# Designing a nanobody against a LuxR family protein

The target is a regulatory LuxR family protein from Actinomycetes, possibly a single domain of it: MAYALEESLAPTPPPPANEATAPLTRRERQVADLVARGMTNNEIAAELTISRRTAEGHVEHILTKLGFTSRAQIAAWAARHHEPEARNGSLSAP

The starting nanobody, numbered sequentially along its chain, is: QVQLQESGGGSVQAGGSLRLSCVASGSSIIDFLVDWYRQAPGKQRELVAGIGIRGKTEYGDFVKGRFTISRDNAKNTVYLQMDSLKPEDTAVYYCAALDLPYAENDDWYWGHGTQVTVSS

A model of the two together, with the target as the first chain:
Amino acid sequence: MAYALEESLAPTPPPPANEATAPLTRRERQVADLVARGMTNNEIAAELTISRRTAEGHVEHILTKLGFTSRAQIAAWAARHHEPEARNGSLSAP
Amino acid sequence: QVQLQESGGGSVQAGGSLRLSCVASGSSIIDFLVDWYRQAPGKQRELVAGIGIRGKTEYGDFVKGRFTISRDNAKNTVYLQMDSLKPEDTAVYYCAALDLPYAENDDWYWGHGTQVTVSS
Repeated sequence: MAYALEESLAPTPPPPANEATAPLTRRERQVADLVARGMTNNEIAAELTISRRTAEGHVEHILTKLGFTSRAQIAAWAARHHEPEARNGSLSAP
Repeated sequence: QVQLQESGGGSVQAGGSLRLSCVASGSSIIDFLVDWYRQAPGKQRELVAGIGIRGKTEYGDFVKGRFTISRDNAKNTVYLQMDSLKPEDTAVYYCAALDLPYAENDDWYWGHGTQVTVSS
């Protein structure tokens, strides 16, 4: 993806030392990944052993934090920020 | 760290109206998901209405346009306007709130409930 201007737009300034200012919490990252897998709020709730309303709340908060309006935007974002596939792990420099 | 207090319950004839209030104290609810639930004797607790941080609303199927949830963040209060009440609406109504920045699970804060009784 085009990245040149995004270096200045990346979440490069660290938030204040308070966890509440981080882009996503650990739970929200879990939810974002499940959204990227195409899971509904009911399926996310079952996976994480939480209520559907709580799962929906996390999705709403992720949308707000990332400035998105749809679950598809979360999925695209999570795909770019997911841990690299093994392809980087097999890279050798000789 | 937030406390929720419901009010506005009571007895009313079928076809009447009630307005429930959920006043929060101890913390601002601006970043809270806030729901109303109800539980009638012998029944499971069920979602009546919910309102998100951006004002998105959701209603249980049984509401059928008769109830309206709203929030006033300046007053730290969430309302449930209940119109065209039926005897089947008789229940204890609970306000519940989830602090989205700090929630990981079902860490909802709950009020004590307010009784709504609808006579035929």

All structures and binding outcomes here are computed, not measured.

## 1. Leu33Ile and Leu98Ala

With Leu33Ile in CDR1 and Leu98Ala in CDR3, predicted affinity falls far below that of the starting design, our baseline. Ile33 still rests against target Arg53 and adds Gly57, but the small Ala98 loses leucine's contact with target Thr54. Binder Ile53 also leaves target Thr64, and binder Leu100 trades target His61 for His58. The shortened side chain may loosen the fit, though either substitution could be responsible.

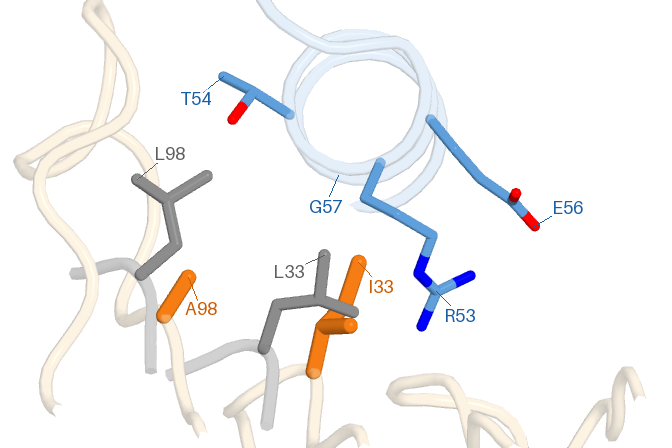
Leu33Ile and Leu98Ala near target Arg53, Thr54 and Gly57, with old side chains gray, new ones orange and target residues blue. Only one of the repeated predictions is pictured each time, with dashes for its possible hydrogen bonds; the text counts only contacts that most of the models share.

## 2. Asp35Leu, Gly50Gln and Tyr102Phe

Combining Asp35Leu (CDR1), Gly50Gln (CDR2) and Tyr102Phe (CDR3) makes the nanobody much less likely to bind, by the model. No reliable binding arrangement emerges. In the baseline, Asp35 forms a salt bridge with target Arg53, which leucine cannot do, and Gly50 grazes that same arginine, so glutamine might crowd it. Binder Tyr102 has no consistent contact to lose.

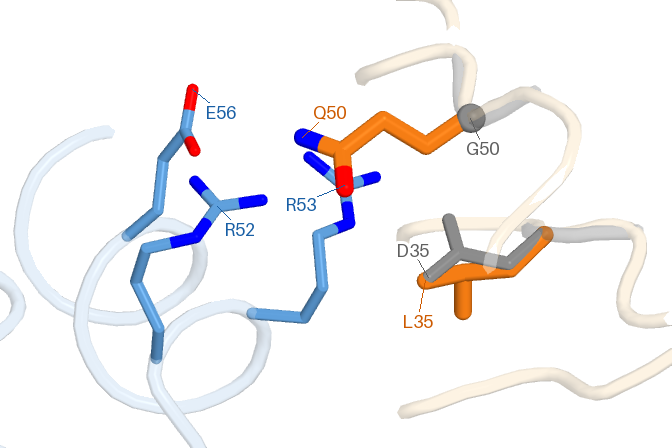
Gly50Gln and Asp35Leu overlaid on the baseline pose, near target Arg52, Arg53 and Glu56.

## 3. Leu33Arg and Asp35Glu

The CDR1 pair Leu33Arg and Asp35Glu underperforms badly in silico. The model cannot place this candidate with confidence. Both original residues touch target Arg53, so an arginine at binder position 33 could repel it, while glutamate keeps the charge of Asp35 but may be too long for the salt bridge.

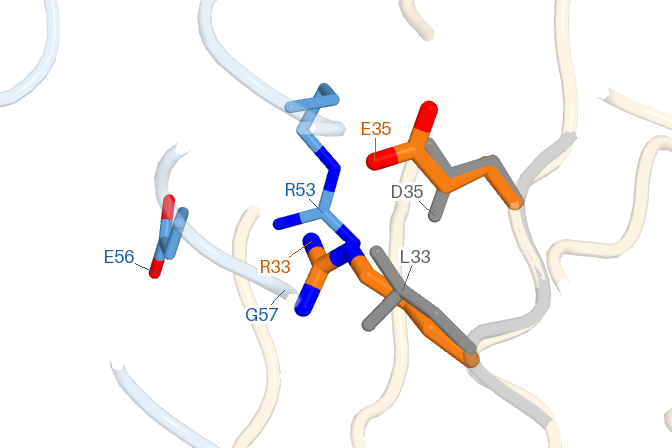
Leu33Arg and Asp35Glu overlaid on the baseline pose, beside target Arg53, Glu56 and Gly57.

## 4. Arg54Lys and Asn105Thr

The modelled interaction gets weaker with Arg54Lys in CDR2 and Asn105Thr in CDR3. Where arginine only skimmed the surface, Lys54 makes a backbone hydrogen bond with target Glu60 and lies against Thr64. However, the shorter Thr105 loses asparagine's hydrogen bond to target Arg27, and binder Glu104 stops packing there. Those CDR3 losses may outweigh the gains.

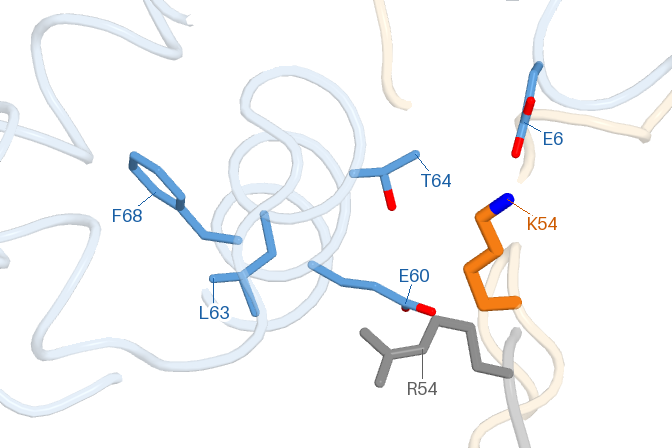
Arg54Lys near target Glu60, Leu63, Thr64 and Phe68.

## 5. Ile53Val, Ala103Thr and Asp106Thr

Ile53Val in CDR2, with Ala103Thr and Asp106Thr in CDR3, is predicted to destabilize the complex severely. The resulting placement is too uncertain to interpret. In the baseline, Asp106 hydrogen-bonds to target Ser51 and Thr54, a network that neutral threonine probably cannot reproduce. Valine also shortens the side chain resting on target His61 and Thr64, while Thr103 adds bulk near target His58.

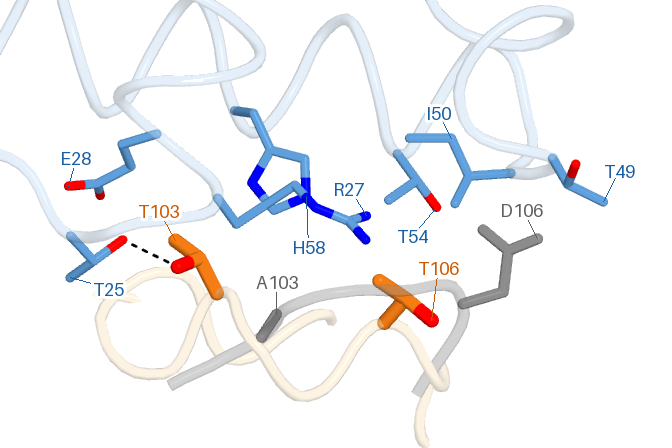
Asp106Thr and Ala103Thr near target Arg27, Ile50, Thr54 and His58.

## 6. Asp31Glu and Leu33Met

Predicted affinity rises with Asp31Glu and Leu33Met, both in CDR1. Asp31 had no lasting contact, whereas the longer Glu31 hydrogen-bonds to target His61. Flexible, unbranched Met33 keeps leucine's contact with target Arg53 and extends over Glu56 and Gly57. Extra reach plausibly helps at either position. This candidate becomes the baseline.

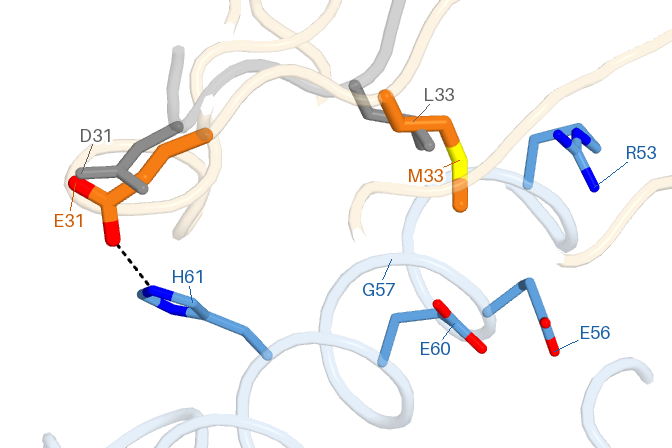
Leu33Met and Asp31Glu beside target Arg53, Glu56, Gly57 and His61.

## 7. Leu98Lys and Trp108Tyr

A candidate carrying Leu98Lys and Trp108Tyr in CDR3 is far less likely to bind, by the model. It finds no dependable position on the target. Both original residues meet target Thr54, Leu98 through packing and Trp108 through a hydrogen bond, and the tryptophan also leans on target Arg53. Lysine brings charge to a nonpolar contact, and tyrosine may misplace the hydrogen-bond donor.

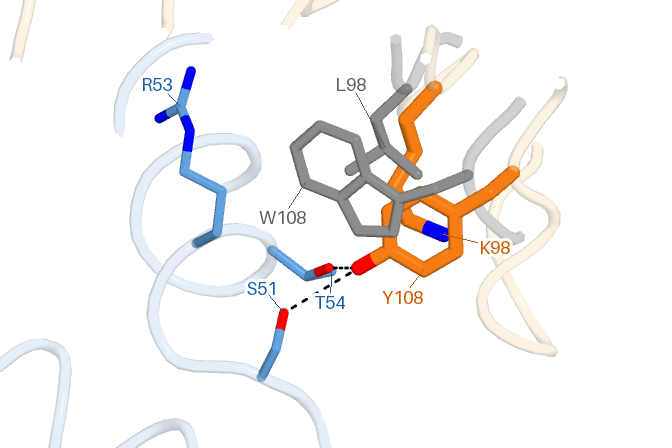
Trp108Tyr and Leu98Lys near target Ser51, Arg53 and Thr54.

## 8. Leu98Ala and Pro101Arg

Pairing Leu98Ala with Pro101Arg in CDR3 greatly weakens the modelled interaction. Alanine again fails to reach target Thr54, and Arg101 only brushes target His61, where proline's ring sat snugly. Removing proline may also relax the loop's shape. Both candidates with Ala98 fare poorly, which casts suspicion on it without isolating it.

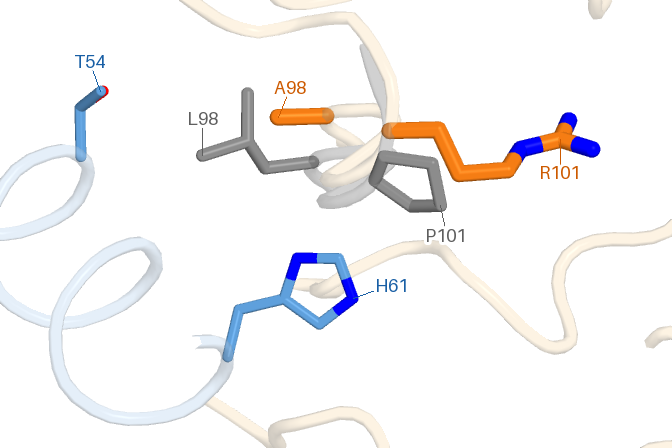
Pro101Arg and Leu98Ala beside target Thr54 and His61.

## 9. Met33Ile, Lys56Met and Glu104Asp

Met33Ile (CDR1), Lys56Met (CDR2) and Glu104Asp (CDR3) together bring a steep fall in predicted affinity. The nanobody shifts on the target. Ile33 trades target Glu56 and Gly57 for Thr54, uncharged Met56 gives up lysine's salt bridge to target Glu56, and Asp104 bonds to the backbone of target Arg26 instead of engaging Arg27. Packing on target Ile50 and Thr64 is lost too, so the new contacts apparently fail to compensate.

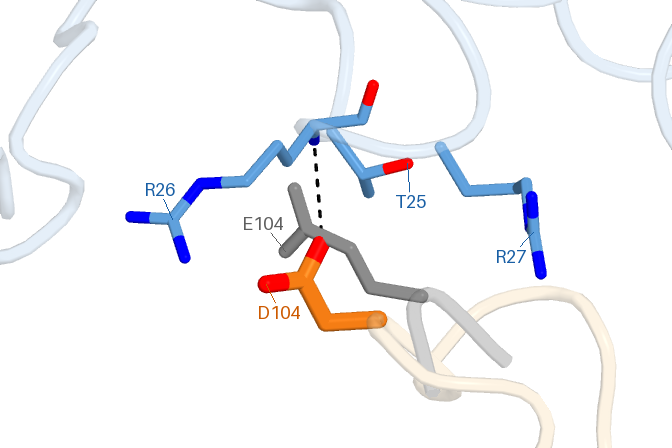
Glu104Asp near target Thr25, Arg26 and Arg27, with the old binder overlaid on the new pose.

## 10. Gly52Gln, Ile53Leu and Ala103Ser

With Gly52Gln and Ile53Leu in CDR2 and Ala103Ser in CDR3, the candidate underperforms in silico. Gln52 settles against target Glu60, while Leu53 loses that contact and keeps target His61 and Thr64. Ser103 preserves a backbone hydrogen bond with target His58. Binder Lys56 gains a salt bridge to target Glu60, but binder Met33 leaves target Glu56 and binder Glu58 approaches it, a possible source of repulsion.

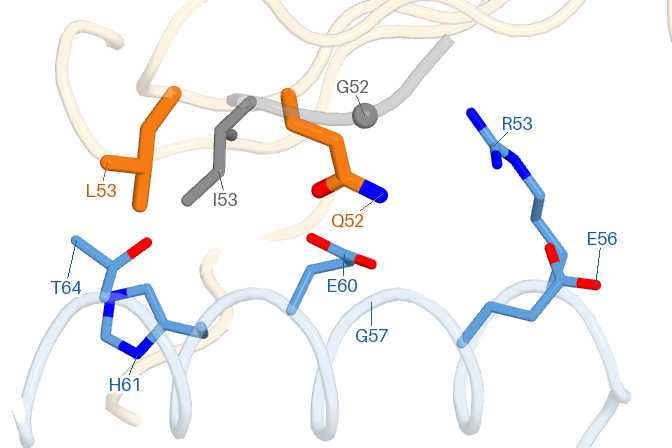
Ile53Leu and Gly52Gln near target Glu56, Glu60, His61 and Thr64.

## 11. Gly50His and Pro101Asp

Gly50His in CDR2 and Pro101Asp in CDR3 are predicted to destabilize the complex. His50 presses against target Arg53, which loses its salt bridge to binder Glu58. Asp101 retains the contact with target His61 and pairs with Lys65, but sits near the like-charged target Glu28. Binder Glu58 likewise nears target Glu56. These electrostatic costs may exceed the value of the new pairing.

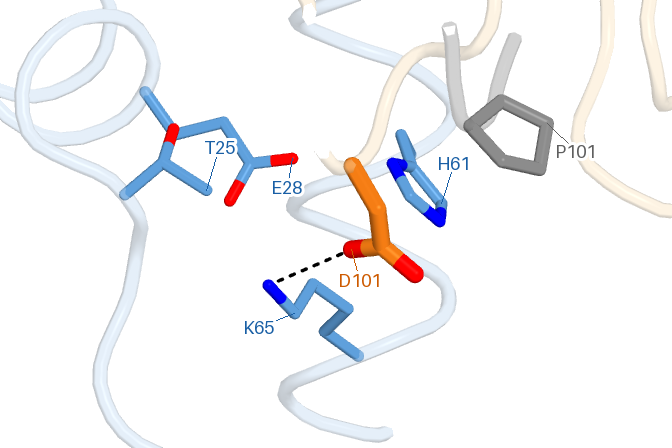
Pro101Asp among target Thr25, Glu28, His61 and Lys65.

## 12. Ile53Leu and Glu58Trp

Predicted affinity drops sharply with Ile53Leu and Glu58Trp in CDR2. No trustworthy model of the complex results. Binder Glu58 had formed salt bridges with target Arg52 and Arg53, which bulky, neutral tryptophan cannot replace. Leu53 still allowed a defined complex in candidate 10, so tryptophan is the likelier culprit.

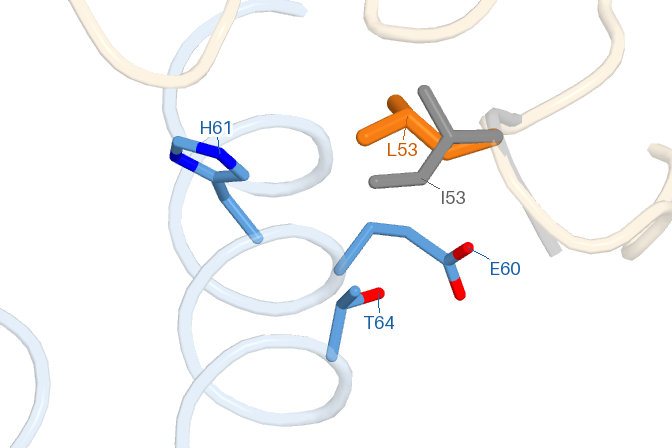
Ile53Leu overlaid on the baseline pose, near target Glu60, His61 and Thr64.

## 13. Ile53Thr, Asp106Glu and Trp108Arg

The modelled interaction gets stronger with Ile53Thr in CDR2 plus Asp106Glu and Trp108Arg in CDR3. Thr53 keeps packing on target His61 and Thr64, and adds hydrogen bonds to Thr64 and the backbone of Glu60 and His61. Glu106 preserves the bonds to target Ser51 and Thr54 while also packing on the latter. Arg108 still bonds to target Thr54, despite lying near the positive Arg53.

Threonine's hydroxyl is an appealing explanation, but the three substitutions cannot be separated. All are carried into the new baseline.

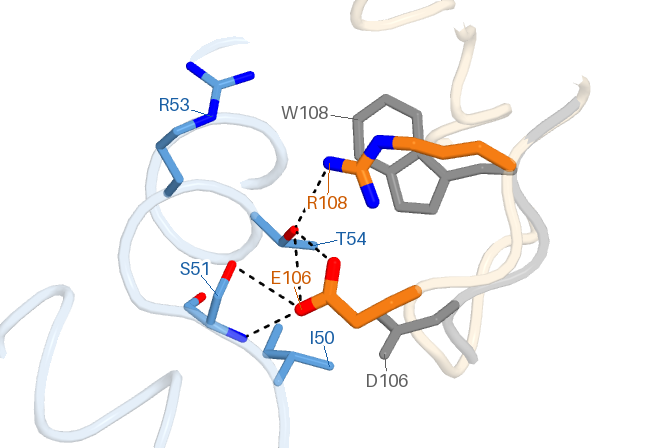
Asp106Glu and Trp108Arg near target Ile50, Ser51, Arg53 and Thr54, with the old binder overlaid on the new pose.

## 14. Asp35Thr and Thr53Ala

By the model, Asp35Thr in CDR1 and Thr53Ala in CDR2 make binding much less likely. The nanobody's position becomes uncertain. Thr35 lacks the charge to pair with target Arg53, and Ala53 lacks a hydroxyl for target Glu60, His61 and Thr64. Removing polar anchors at separate sites may be too much for this interface.

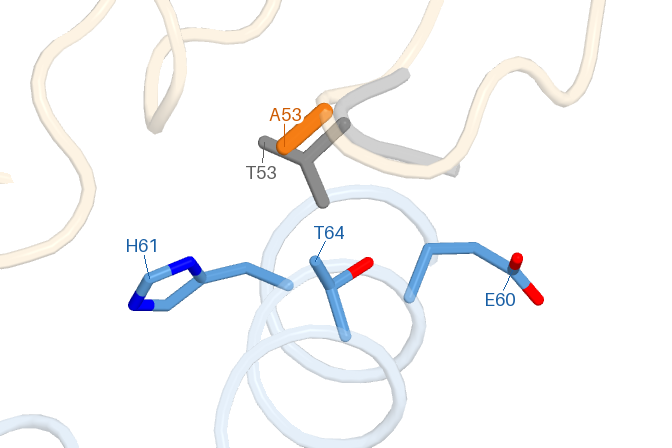
Thr53Ala overlaid on the baseline pose, beside target Glu60, His61 and Thr64.

## 15. Glu31Asn and Thr53Ile

Glu31Asn in CDR1, combined with Thr53Ile in CDR2, lowers predicted affinity. Neutral Asn31 stays against target His61 and removes a like-charge encounter with target Glu28. Ile53 packs against target Glu60, His61 and Thr64 but cannot make threonine's hydrogen bonds, and the framework's Leu47 loses touch with target Arg53. The missing hydroxyl is a plausible cause.

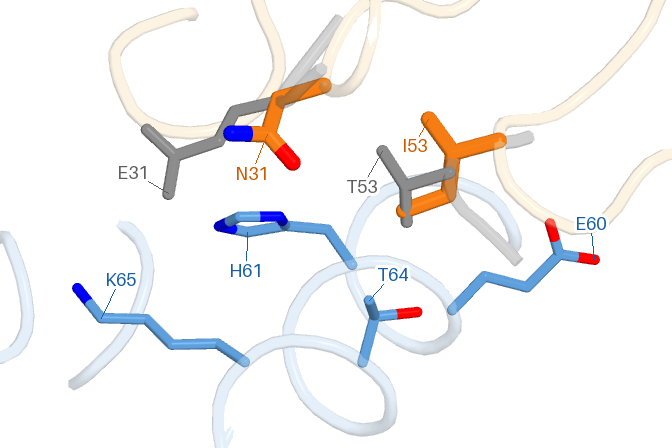
Thr53Ile and Glu31Asn near target Glu60, His61, Thr64 and Lys65.

## 16. Leu98Glu, Leu100Phe and Ala103Thr

The CDR3 trio Leu98Glu, Leu100Phe and Ala103Thr underperforms by a wide margin in silico. The model settles on no convincing complex. Binder Leu100 had nestled against target Gly57, His58 and His61, where phenylalanine may not fit, and Thr103 could disturb alanine's backbone bond with target Arg27. Leu98 now scarcely reaches target Thr54, so any harm from glutamate might involve the loop's own structure.

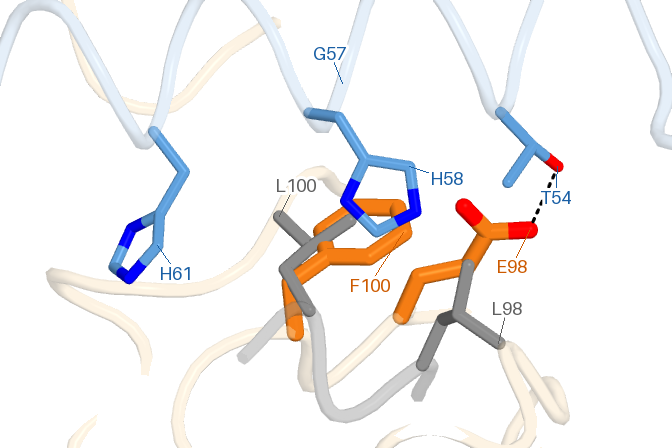
Leu100Phe and Leu98Glu near target Thr54, Gly57, His58 and His61.

## 17. Thr53Ile and Arg108Tyr

A large destabilization is predicted for Thr53Ile in CDR2 with Arg108Tyr in CDR3. Ile53 forfeits threonine's hydrogen bonds and its contact with target Thr64. Tyr108 removes the like-charge pairing with target Arg53 but loses the hydrogen bond to target Thr54. Binder Arg54 and Tyr102 also lose, respectively, a salt bridge to target Glu60 and packing on target Thr25. The steeper decline than in candidate 15 hints that tyrosine suits position 108 poorly.

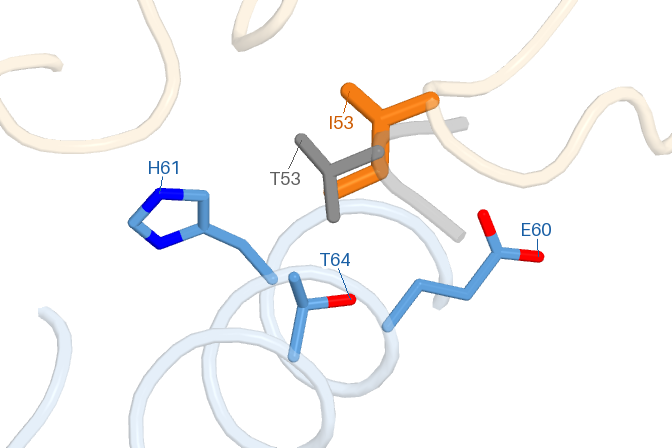
Thr53Ile beside target Glu60, His61 and Thr64.

## 18. Arg54Ser and Glu58Asp

With Arg54Ser and Glu58Asp in CDR2, the candidate outperforms the baseline in silico. Ser54 gives up arginine's salt bridge to target Glu60 and its packing on Leu63 and Thr64, but hydrogen-bonds to Glu60 through both side chain and backbone. The shorter Asp58 loses target Arg52, keeps its salt bridge to Arg53 and escapes the like-charged Glu56. Closer hydrogen bonding, reduced repulsion or both may explain the gain, and both substitutions are kept.

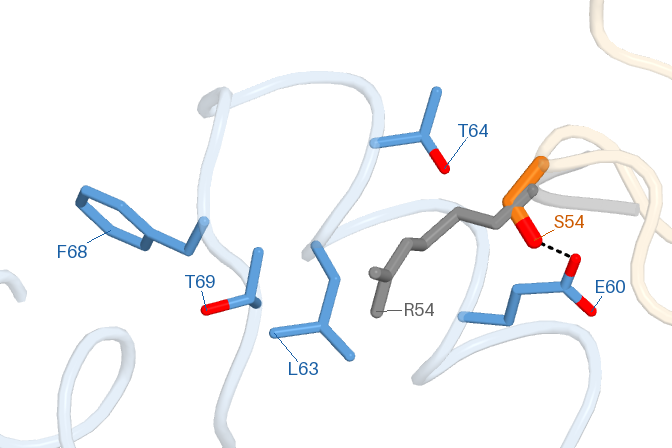
Arg54Ser near target Glu60, Leu63, Thr64 and Phe68.

## What the predictions favor

Candidate 18 is the best design overall, with a confidently modelled interface and predicted binding far stronger than at the start. It carries Asp31Glu, Leu33Met, Ile53Thr, Arg54Ser, Glu58Asp, Asp106Glu and Trp108Arg.

Its sequence is: QVQLQESGGGSVQAGGSLRLSCVASGSSIIEFMVDWYRQAPGKQRELVAGIGTSGKTDYGDFVKGRFTISRDNAKNTVYLQMDSLKPEDTAVYYCAALDLPYAENEDRYWGHGTQVTVSS

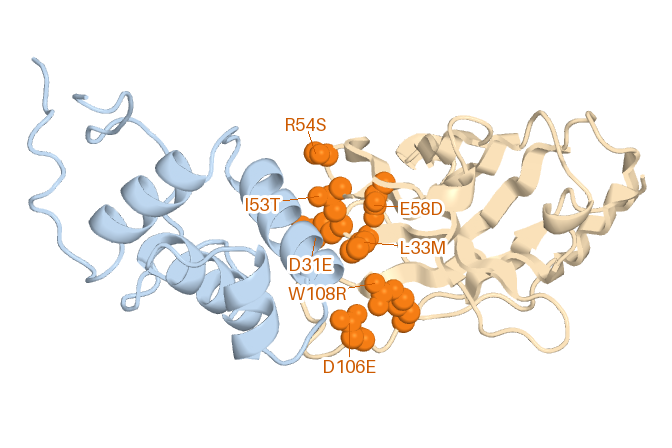
The final complex, with the target pale blue, the binder pale orange and side chains that differ from the start as orange spheres.

Every candidate changed several residues, so these preferences are inferences. Around target Arg53, the predictions favor short acidic side chains at binder positions 35 and 58, with Met33 and Leu47 packing alongside. Binder Lys56 supplies the opposite charge for target Glu56.

Along target Glu60 and His61, they favor small hydroxyl-bearing residues: Ser54 bonds to Glu60, and Thr53 rests on His61, although its earlier hydrogen bonds are not evident in the final model. Binder Glu31, Leu100 and Pro101 also gather around target His61, with Glu31 pairing with target Lys65.

At target Ser51 and Thr54, the favored partners are an acidic residue at binder position 106 and, for Thr54, a hydrogen-bond donor such as arginine at 108. The backbone of binder Ala103 and Glu104 holds target Arg27.

The predictions argue against replacing binder Asp35 or Leu98, enlarging Gly50, Gly52 or Ala103, and placing isoleucine at 33, tryptophan at 58 or tyrosine at 108. Nearby like charges can be tolerated, as with binder Glu31 and Arg108, but avoid giving up the salt bridges to target Arg53 or the hydrogen bonds to target Thr54.